# Nanobody design against a DsrE family protein

This site on a DsrE family protein from Saccharophagus degradans mixes greasy and charged side chains across helices, strands and loops. A binder has to cover the nonpolar patches without stranding the polar groups beside them. All structures and binding outcomes here are computational predictions, not measurements.

Target: MKWAVSLLLFISIGAWADSFKVVYHVNEPEKVKLLISSVEELLNVTPDSIIEVVVHGPGIIRLSKSDSGSSDVKALINRGVKVGACSISMLKRGLNPRLMVNGVVQLEQGGVFRVLELQKLGYYYIKI

Starting nanobody: EVQLVESGGGLVQPGGSLRLSCAASGRDANKYVMGWYRQAPGKGRELVAGILIRTGRTGYADSVKGRFTISRDNAKNTLYLQMNSLRPEDTAVYYCAFWSKVSYDGPDEVKDYWGQGTLVTVSS

Backbone model:
């Protein structure tokens, strides 16, 4: 009787890990590194969280293959983080999809509208 | 499979105008952006103007804003570039290009299609 209760307590502790749905939003190139480390910290604490990163404006240059931080972007995508770039921001800067880190998605609706869509789906919003 | 054929290039004096056309044939359900690129001698290929297929939003390089206009005739599946107030630095081979998109739940490989190019020379 008493030893069966102890087994259930261990199982229950493992089932209590919270998961969040979070959208991170950034537009300034110099803040993209901070965004990446913030996402990594959240995933270290809550590995089952569903995370999308929305980049618009000049910040999208940090999502290109030629950027010095491109491997960090790829590492986020490999961890299951969704990374999207505002299509009009890409167009204005001559960034076609082949120039972007593999797995970066083109947000045809625009970055701001994507953030609104995600908030309607219950995502918490974090502006970096 | 998409094929792109440019026309309308030629020799023109500074201050003149040209209209480039790009006839597209074939189908691709993942159409994302069509645009005009140019490559001057000794330089890399650069975006001149683009149009997002689903929204019609356009974008221009700073060097051509106010002088060039991109447009599309969906019925003819044709992309246009109206080039006004041409300058010698606009001299280049102009390419029409089409890009597919990457989406979260679709193929993650980008497809791009390019025409053969049409030469625009701006010289007195």
């Amino acid at each position: 009787m008493k030893w069966a209760v102890s087994l259930l307590l261990f199982i229950s502790i493992g089932a209590w890990a919270d998961s969040f749905k979070v959208v991170y939003h950034v537009n300034e190139p110099e803040k993209v590194k901070l965004l990446i480390s913030s996402v990594e910290e959240l995933l270290n604490v809550t590995p089952d969280s569903i995370i999308e990163v929305v980049v618009h404006g000049p910040g999208i240059i940090r999502l290109s293959k030629s950027d010095s931080g491109s491997s960090d972007v790829k590492a986020l995508i490999n961890r299951g983080v969704k990374v999207g770039a505002c299509s009009i921001s890409m167009l204005k800067r001559g960034l076609n999809p082949r120039l972007m880190v593999n797995g970066v998605v083109q947000l045809e609706q625009g970055g701001v509208f994507r953030v609104l869509e995600l908030q309607k789906l219950g995502y918490y919003y974090i502006k970096i | 499979e998409v094929q792109l054929v440019e026309s309308g290039g030629g020799l023109v004096q500074p201050g003149g105008s040209l209209r480039l056309s790009c006839a597209a044939s074939g189908r691709d359900a993942n159409k994302y952006v069509m645009g005009w690129y140019r490559q001057a001698p000794g330089k890399g290929r650069e975006l001149v103007a683009g149009i997002l297929i689903r929204t019609g939003r356009t974008g221009y390089a700073d060097s051509v804003k106010g002088r060039f206009t991109i447009s599309r005739d969906n019925a003819k599946n044709t992309l246009y570039l109206q080039m006004n107030s041409l300058r010698p630095e606009d001299t280049a081979v102009y390419y029409c290009a089409f890009w597919s998109k990457v989406s979260y739940d679709g193929p993650d490989e980008v497809k791009d299609y390019w025409g053969q190019g049409t030469l625009v020379t701006v010289s007195s």

Numbering is sequential along each chain, not by an antibody scheme. Swaps are always in the nanobody, and each mutant is made from and compared with the baseline, the best design so far.

## 1. R54P

Arg54 in CDR2 rests against target Glu108. The swap is predicted to be deleterious. Proline only grazes Glu108, and binder Tyr32 loses its packing against target Ser87, Pro97 and Gln106, suggesting that the rigid ring unsettles the neighboring loop too.

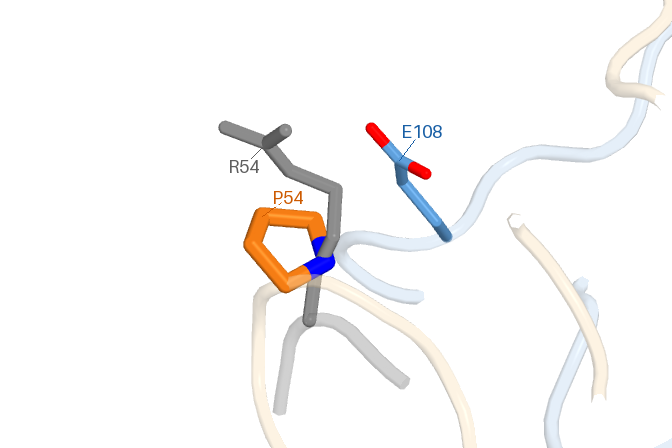
R54P beside target Glu108, with the old side chain gray, the new one orange and target residues blue. Throughout, dashed lines are the polar contacts of just the one model drawn; the text follows the consensus of the predictions, so the two can differ.

## 2. G50S/S100A

Gly50 in CDR2 brushes target Leu91, and Ser100 in CDR3 brushes target Pro97. By the model, this mutant is far less likely to bind, and it has no reliable placement. Crowding at 50 or the lost hydroxyl at 100 could be responsible.

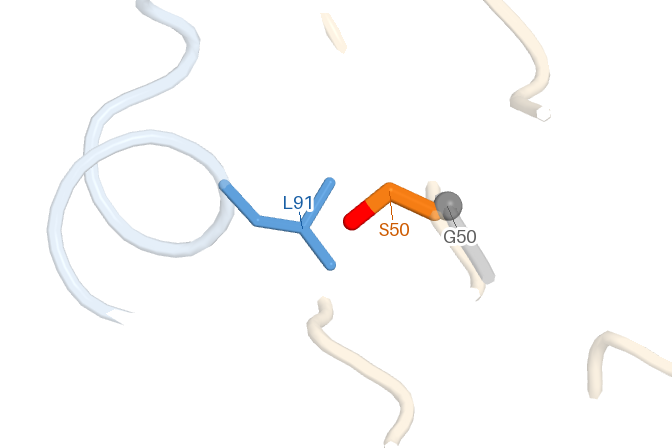
G50S near target Leu91, with the mutant laid onto the earlier design's pose.

## 3. V110S

Val110 in CDR3 lies against target Pro97 and Arg98, with a backbone hydrogen bond to the latter. Serine is expected to help, and it enters the baseline.

It keeps the packing but not that bond. Binder Val102 now meets target Gly103, while binder Asp108 touches target Asn102 and bonds to Gly103, backbone to backbone. The smaller side chain may let CDR3 settle against this target loop.

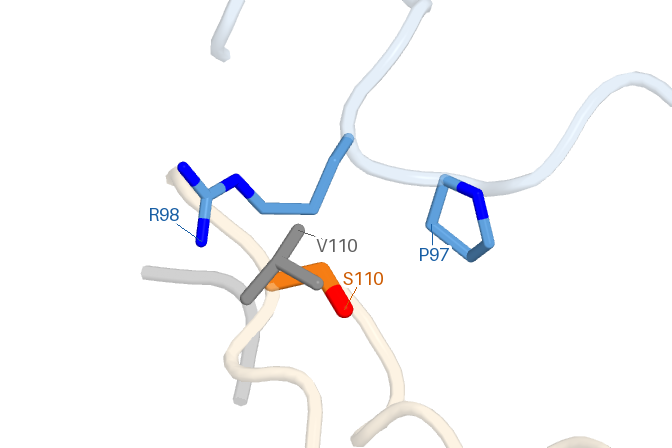
V110S with target Pro97 and Arg98.

## 4. Y104E

Tyr104 in CDR3 contacts target Glu52, Lys82, Val83 and Val105, and hydrogen-bonds to Glu52 and the Gly84 backbone. Glutamate is computed to be highly unfavorable, leaving the binding geometry uncertain. The likely cause is trading a well-fitted ring for a negative charge beside Glu52.

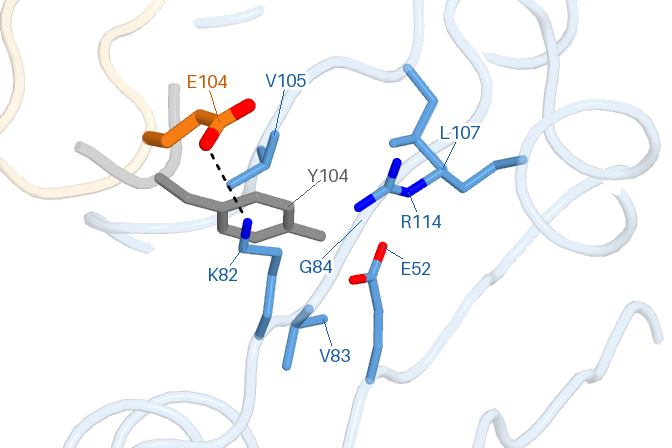
Y104E among target Glu52, Lys82, Val83, Gly84, Val105, Leu107 and Arg114.

## 5. V33F/W99L

Val33 in CDR1 skims target Leu91, while Trp99 in CDR3 covers target Asn96 and Pro97. The mutant is predicted to bind more weakly.

Phe33 makes fuller contact with Leu91, but Leu99 keeps only Asn96. Binder Tyr104 also loses its contact with target Val83 and its bond to Gly84. Either swap might have shifted CDR3.

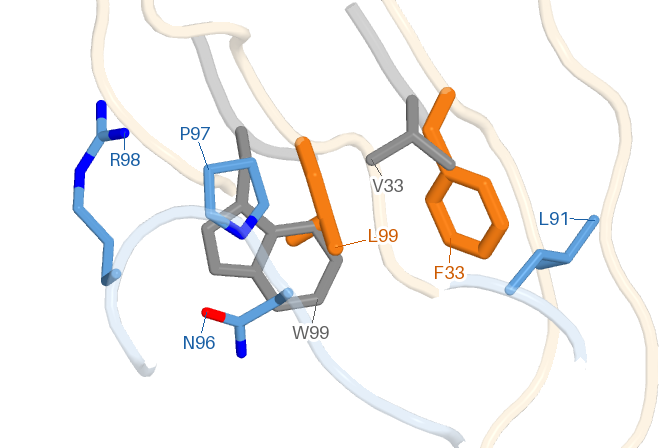
V33F/W99L with target Leu91, Asn96, Pro97 and Arg98.

## 6. L52N/S100K

Leu52 in CDR2 sits on target Ser87 and Leu91, and Ser100 lightly touches target Pro97 and Gln106. The pair is expected to hurt badly, and no dependable complex emerges. Asparagine may be too polar for this helix face, or lysine too long for position 100.

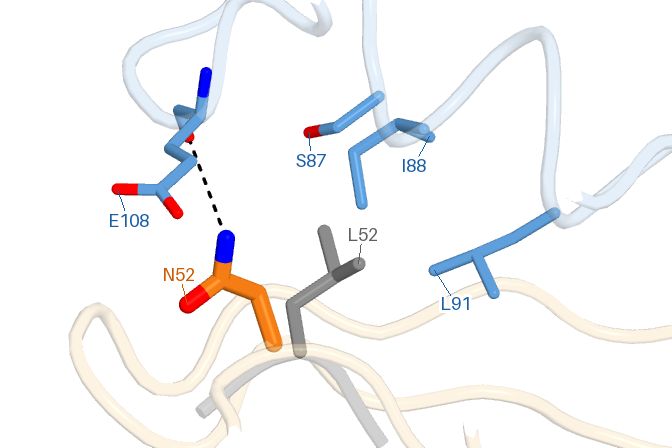
L52N with target Ser87, Ile88, Leu91 and Glu108.

## 7. L52F/D112A

Leu52 lies on target Ser87 and Leu91, and Asp112 in CDR3 forms a salt bridge with target Arg98. Predicted binding is much weaker, with no trustworthy pose. Alanine cannot form that bridge and phenylalanine may be too bulky, but their effects cannot be separated.

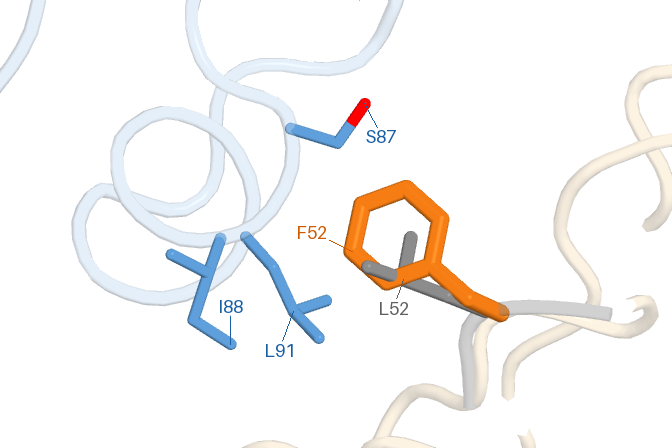
L52F by target Ser87, Ile88 and Leu91, with the mutant superposed on the earlier design's pose.

## 8. S100G

Ser100 makes only glancing contact with target Pro97 and Gln106. Glycine is predicted to be strongly deleterious, and the model cannot place the nanobody with confidence. Such slight contacts do not explain the result; serine may instead support the shape of CDR3, which glycine would loosen.

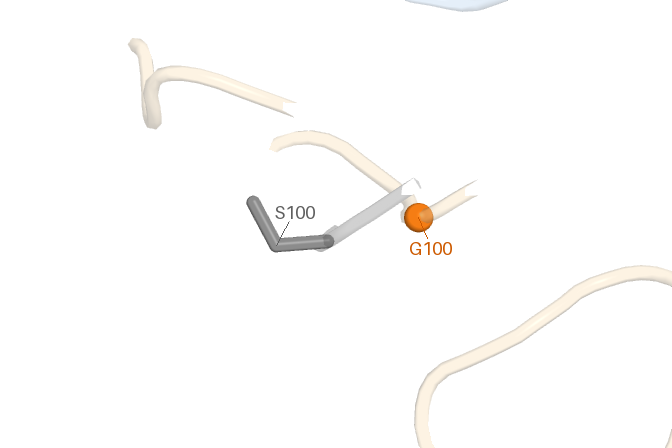
S100G, with no target residue close enough to be drawn.

## 9. T58I/G59K

At the end of CDR2, Thr58 grazes target Ile88 and Leu91, and Gly59 grazes Leu91. The model makes this mutant much less likely to bind.

Lys59 reaches Ile88, while Ile58 has no lasting target contact. Despite some gains elsewhere, binder Leu52 leaves target Leu91 and binder Lys101 loses its salt bridge to target Glu108. The added bulk may reseat the nanobody.

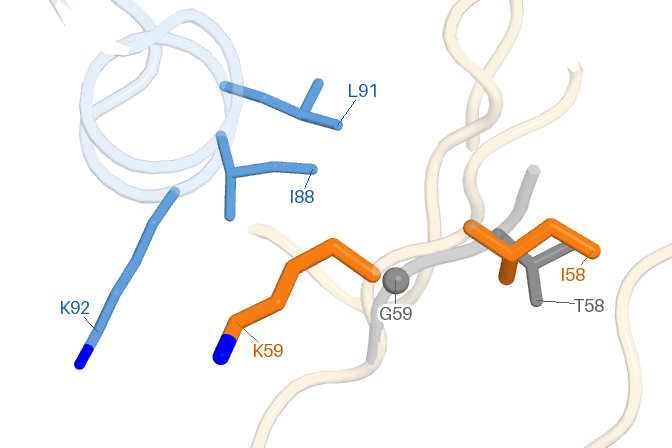
T58I/G59K with target Ile88, Leu91 and Lys92, the old binder laid onto the new pose.

## 10. Y32T/S103N

Tyr32 in CDR1 hydrogen-bonds to target Ser87 and also contacts Pro97, Gln106 and Glu108. Ser103 in CDR3 just reaches target Val105. Together the swaps are computed to be very unfavorable, and the pose is unresolved. Threonine probably cannot fill the ring's space, though Asn103 may contribute.

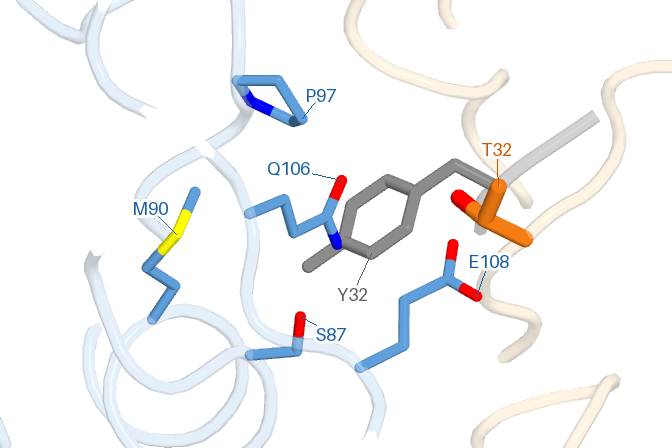
Y32T with target Ser87, Met90, Pro97, Gln106 and Glu108.

## 11. R54Q/S110E

In this baseline Arg54 forms a salt bridge with target Glu108, and Ser110 sits against target Pro97 and Arg98. The mutant is predicted to bind far more weakly and finds no convincing orientation. Glutamine gives up a charge pair, and glutamate may be too large at 110 despite the nearby Arg98.

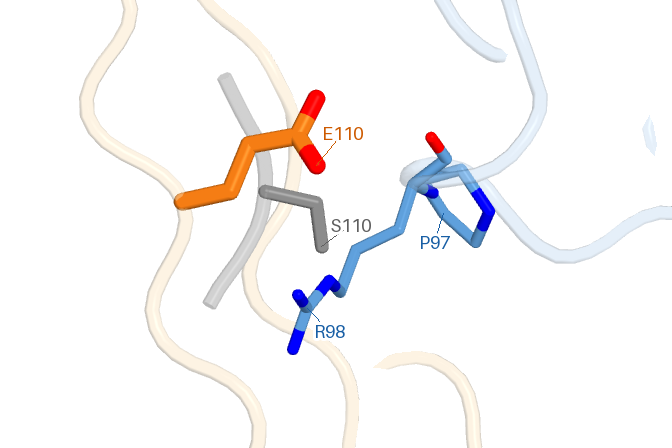
S110E beside target Pro97 and Arg98.

## 12. S103F

Ser103 has marginal contact with target Val105. Phenylalanine is expected to hurt greatly, with no credible docking. Although a ring might suit valine chemically, it may not fit here or may distort the loop between binder Val102 and Tyr104.

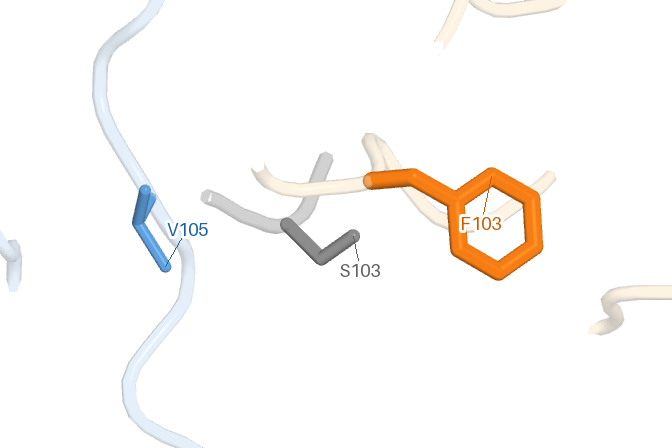
S103F next to target Val105.

## 13. W99F/K101P

Trp99 lies over target Asn96 and Pro97, while Lys101 in CDR3 forms a salt bridge with target Glu108. The pair is predicted to be beneficial and is carried forward.

Phe99 contacts Asn96, Pro97 and Arg98, whereas Pro101 only brushes target Gln106. On the binder, Tyr37 gains a hydrogen bond to target Asn96, Leu52 reaches Ile88 and the Arg54 backbone bonds to Glu108, while Tyr32 lets go of Ser87 and Pro97. A smaller ring, a stiffer loop or both may allow a better fit.

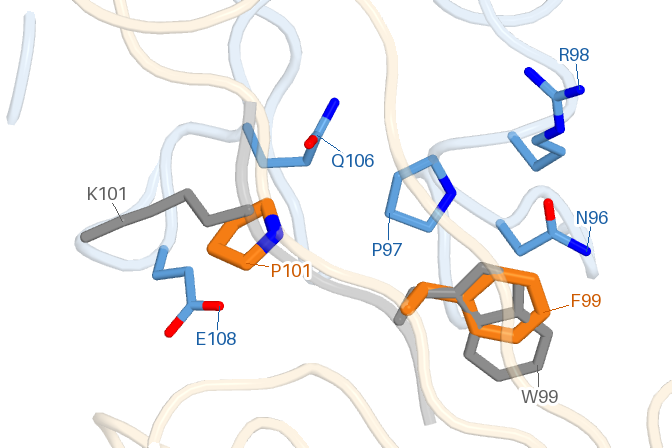
W99F/K101P with target Asn96, Pro97, Arg98, Gln106 and Glu108.

## 14. T55H/S100T

Thr55 in CDR2 skims target Glu108, and Ser100 skims target Pro97. This mutant is predicted to bind more tightly and becomes the baseline.

The contacts remain faint, with His55 also grazing target Gln109, so they offer little explanation. Threonine keeps a hydroxyl at 100 and may steady CDR3, but neither swap is tested alone.

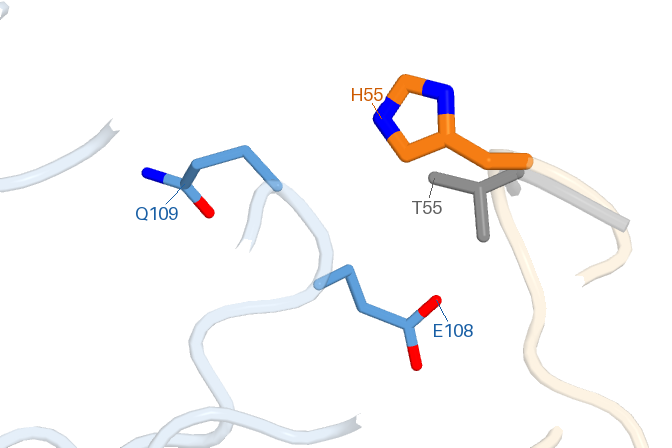
T55H near target Glu108 and Gln109.

## 15. S110V

Ser110 rests on target Pro97. Restoring valine is computed to be strongly unfavorable. It adds contact with target Arg98, but binder Val102 loses its backbone-to-backbone hydrogen bond with target Gln106. As mutant 3 suggests, branched bulk here may interfere with how the rest of CDR3 sits.

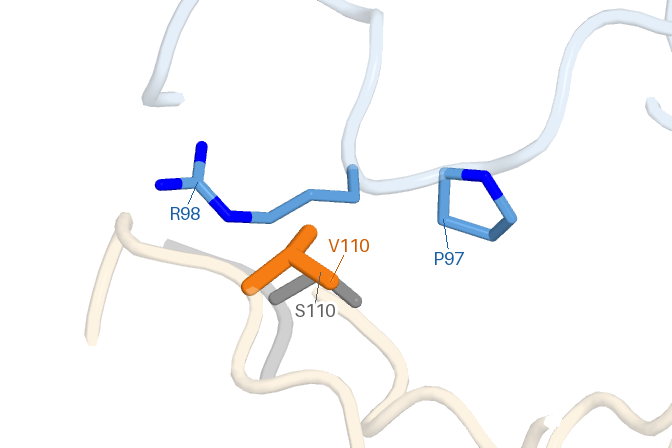
S110V against target Pro97 and Arg98.

## The resulting design

The best design comes from mutant 14 and carries T55H/W99F/S100T/K101P/V110S. It has a confidently modelled interface and is far more likely to bind than the start, by the model.

Final sequence: EVQLVESGGGLVQPGGSLRLSCAASGRDANKYVMGWYRQAPGKGRELVAGILIRHGRTGYADSVKGRFTISRDNAKNTLYLQMNSLRPEDTAVYYCAFFTPVSYDGPDESKDYWGQGTLVTVSS

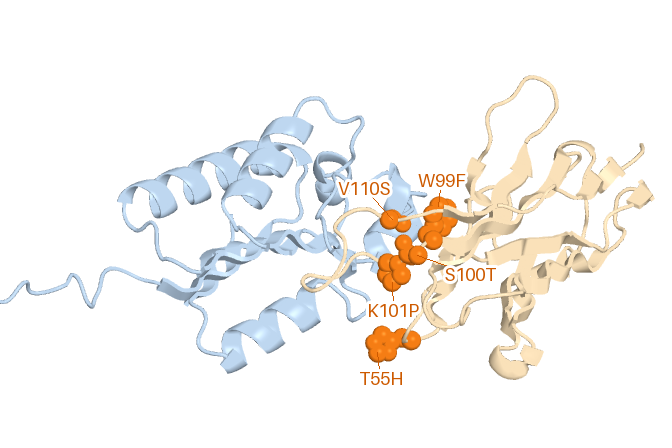
The final complex, with the target pale blue, the binder pale orange and side chains that differ from the start as orange spheres.

## What the target wants

The predictions favor an interface carried mainly by CDR3. Tyr104 supplies a ring and hydrogen bonds at target Glu52 and Gly84, and the Val102 backbone pairs with target Gln106. An aromatic residue at 99, phenylalanine in the best design, covers target Asn96 to Arg98. Binder acids meet target bases: Asp108 with Lys74, and Glu109 and Asp112 with Arg98.

In CDR2, the modelled fit uses Leu52 against target Ser87, Ile88 and Leu91, with the Ile53 and Arg54 backbones bonding to target Glu108. Framework Tyr37 adds a hydrogen bond to target Asn96.

Small hydroxyl-bearing side chains are favored at binder positions 100, 103 and 110, even where contact is slight. Single swaps argue against proline at 54, glycine at 100, phenylalanine at 103, glutamate at 104 and valine at 110. Changing Leu52 or enlarging 58 and 59 also looks risky in the predictions, though that evidence comes only from paired swaps.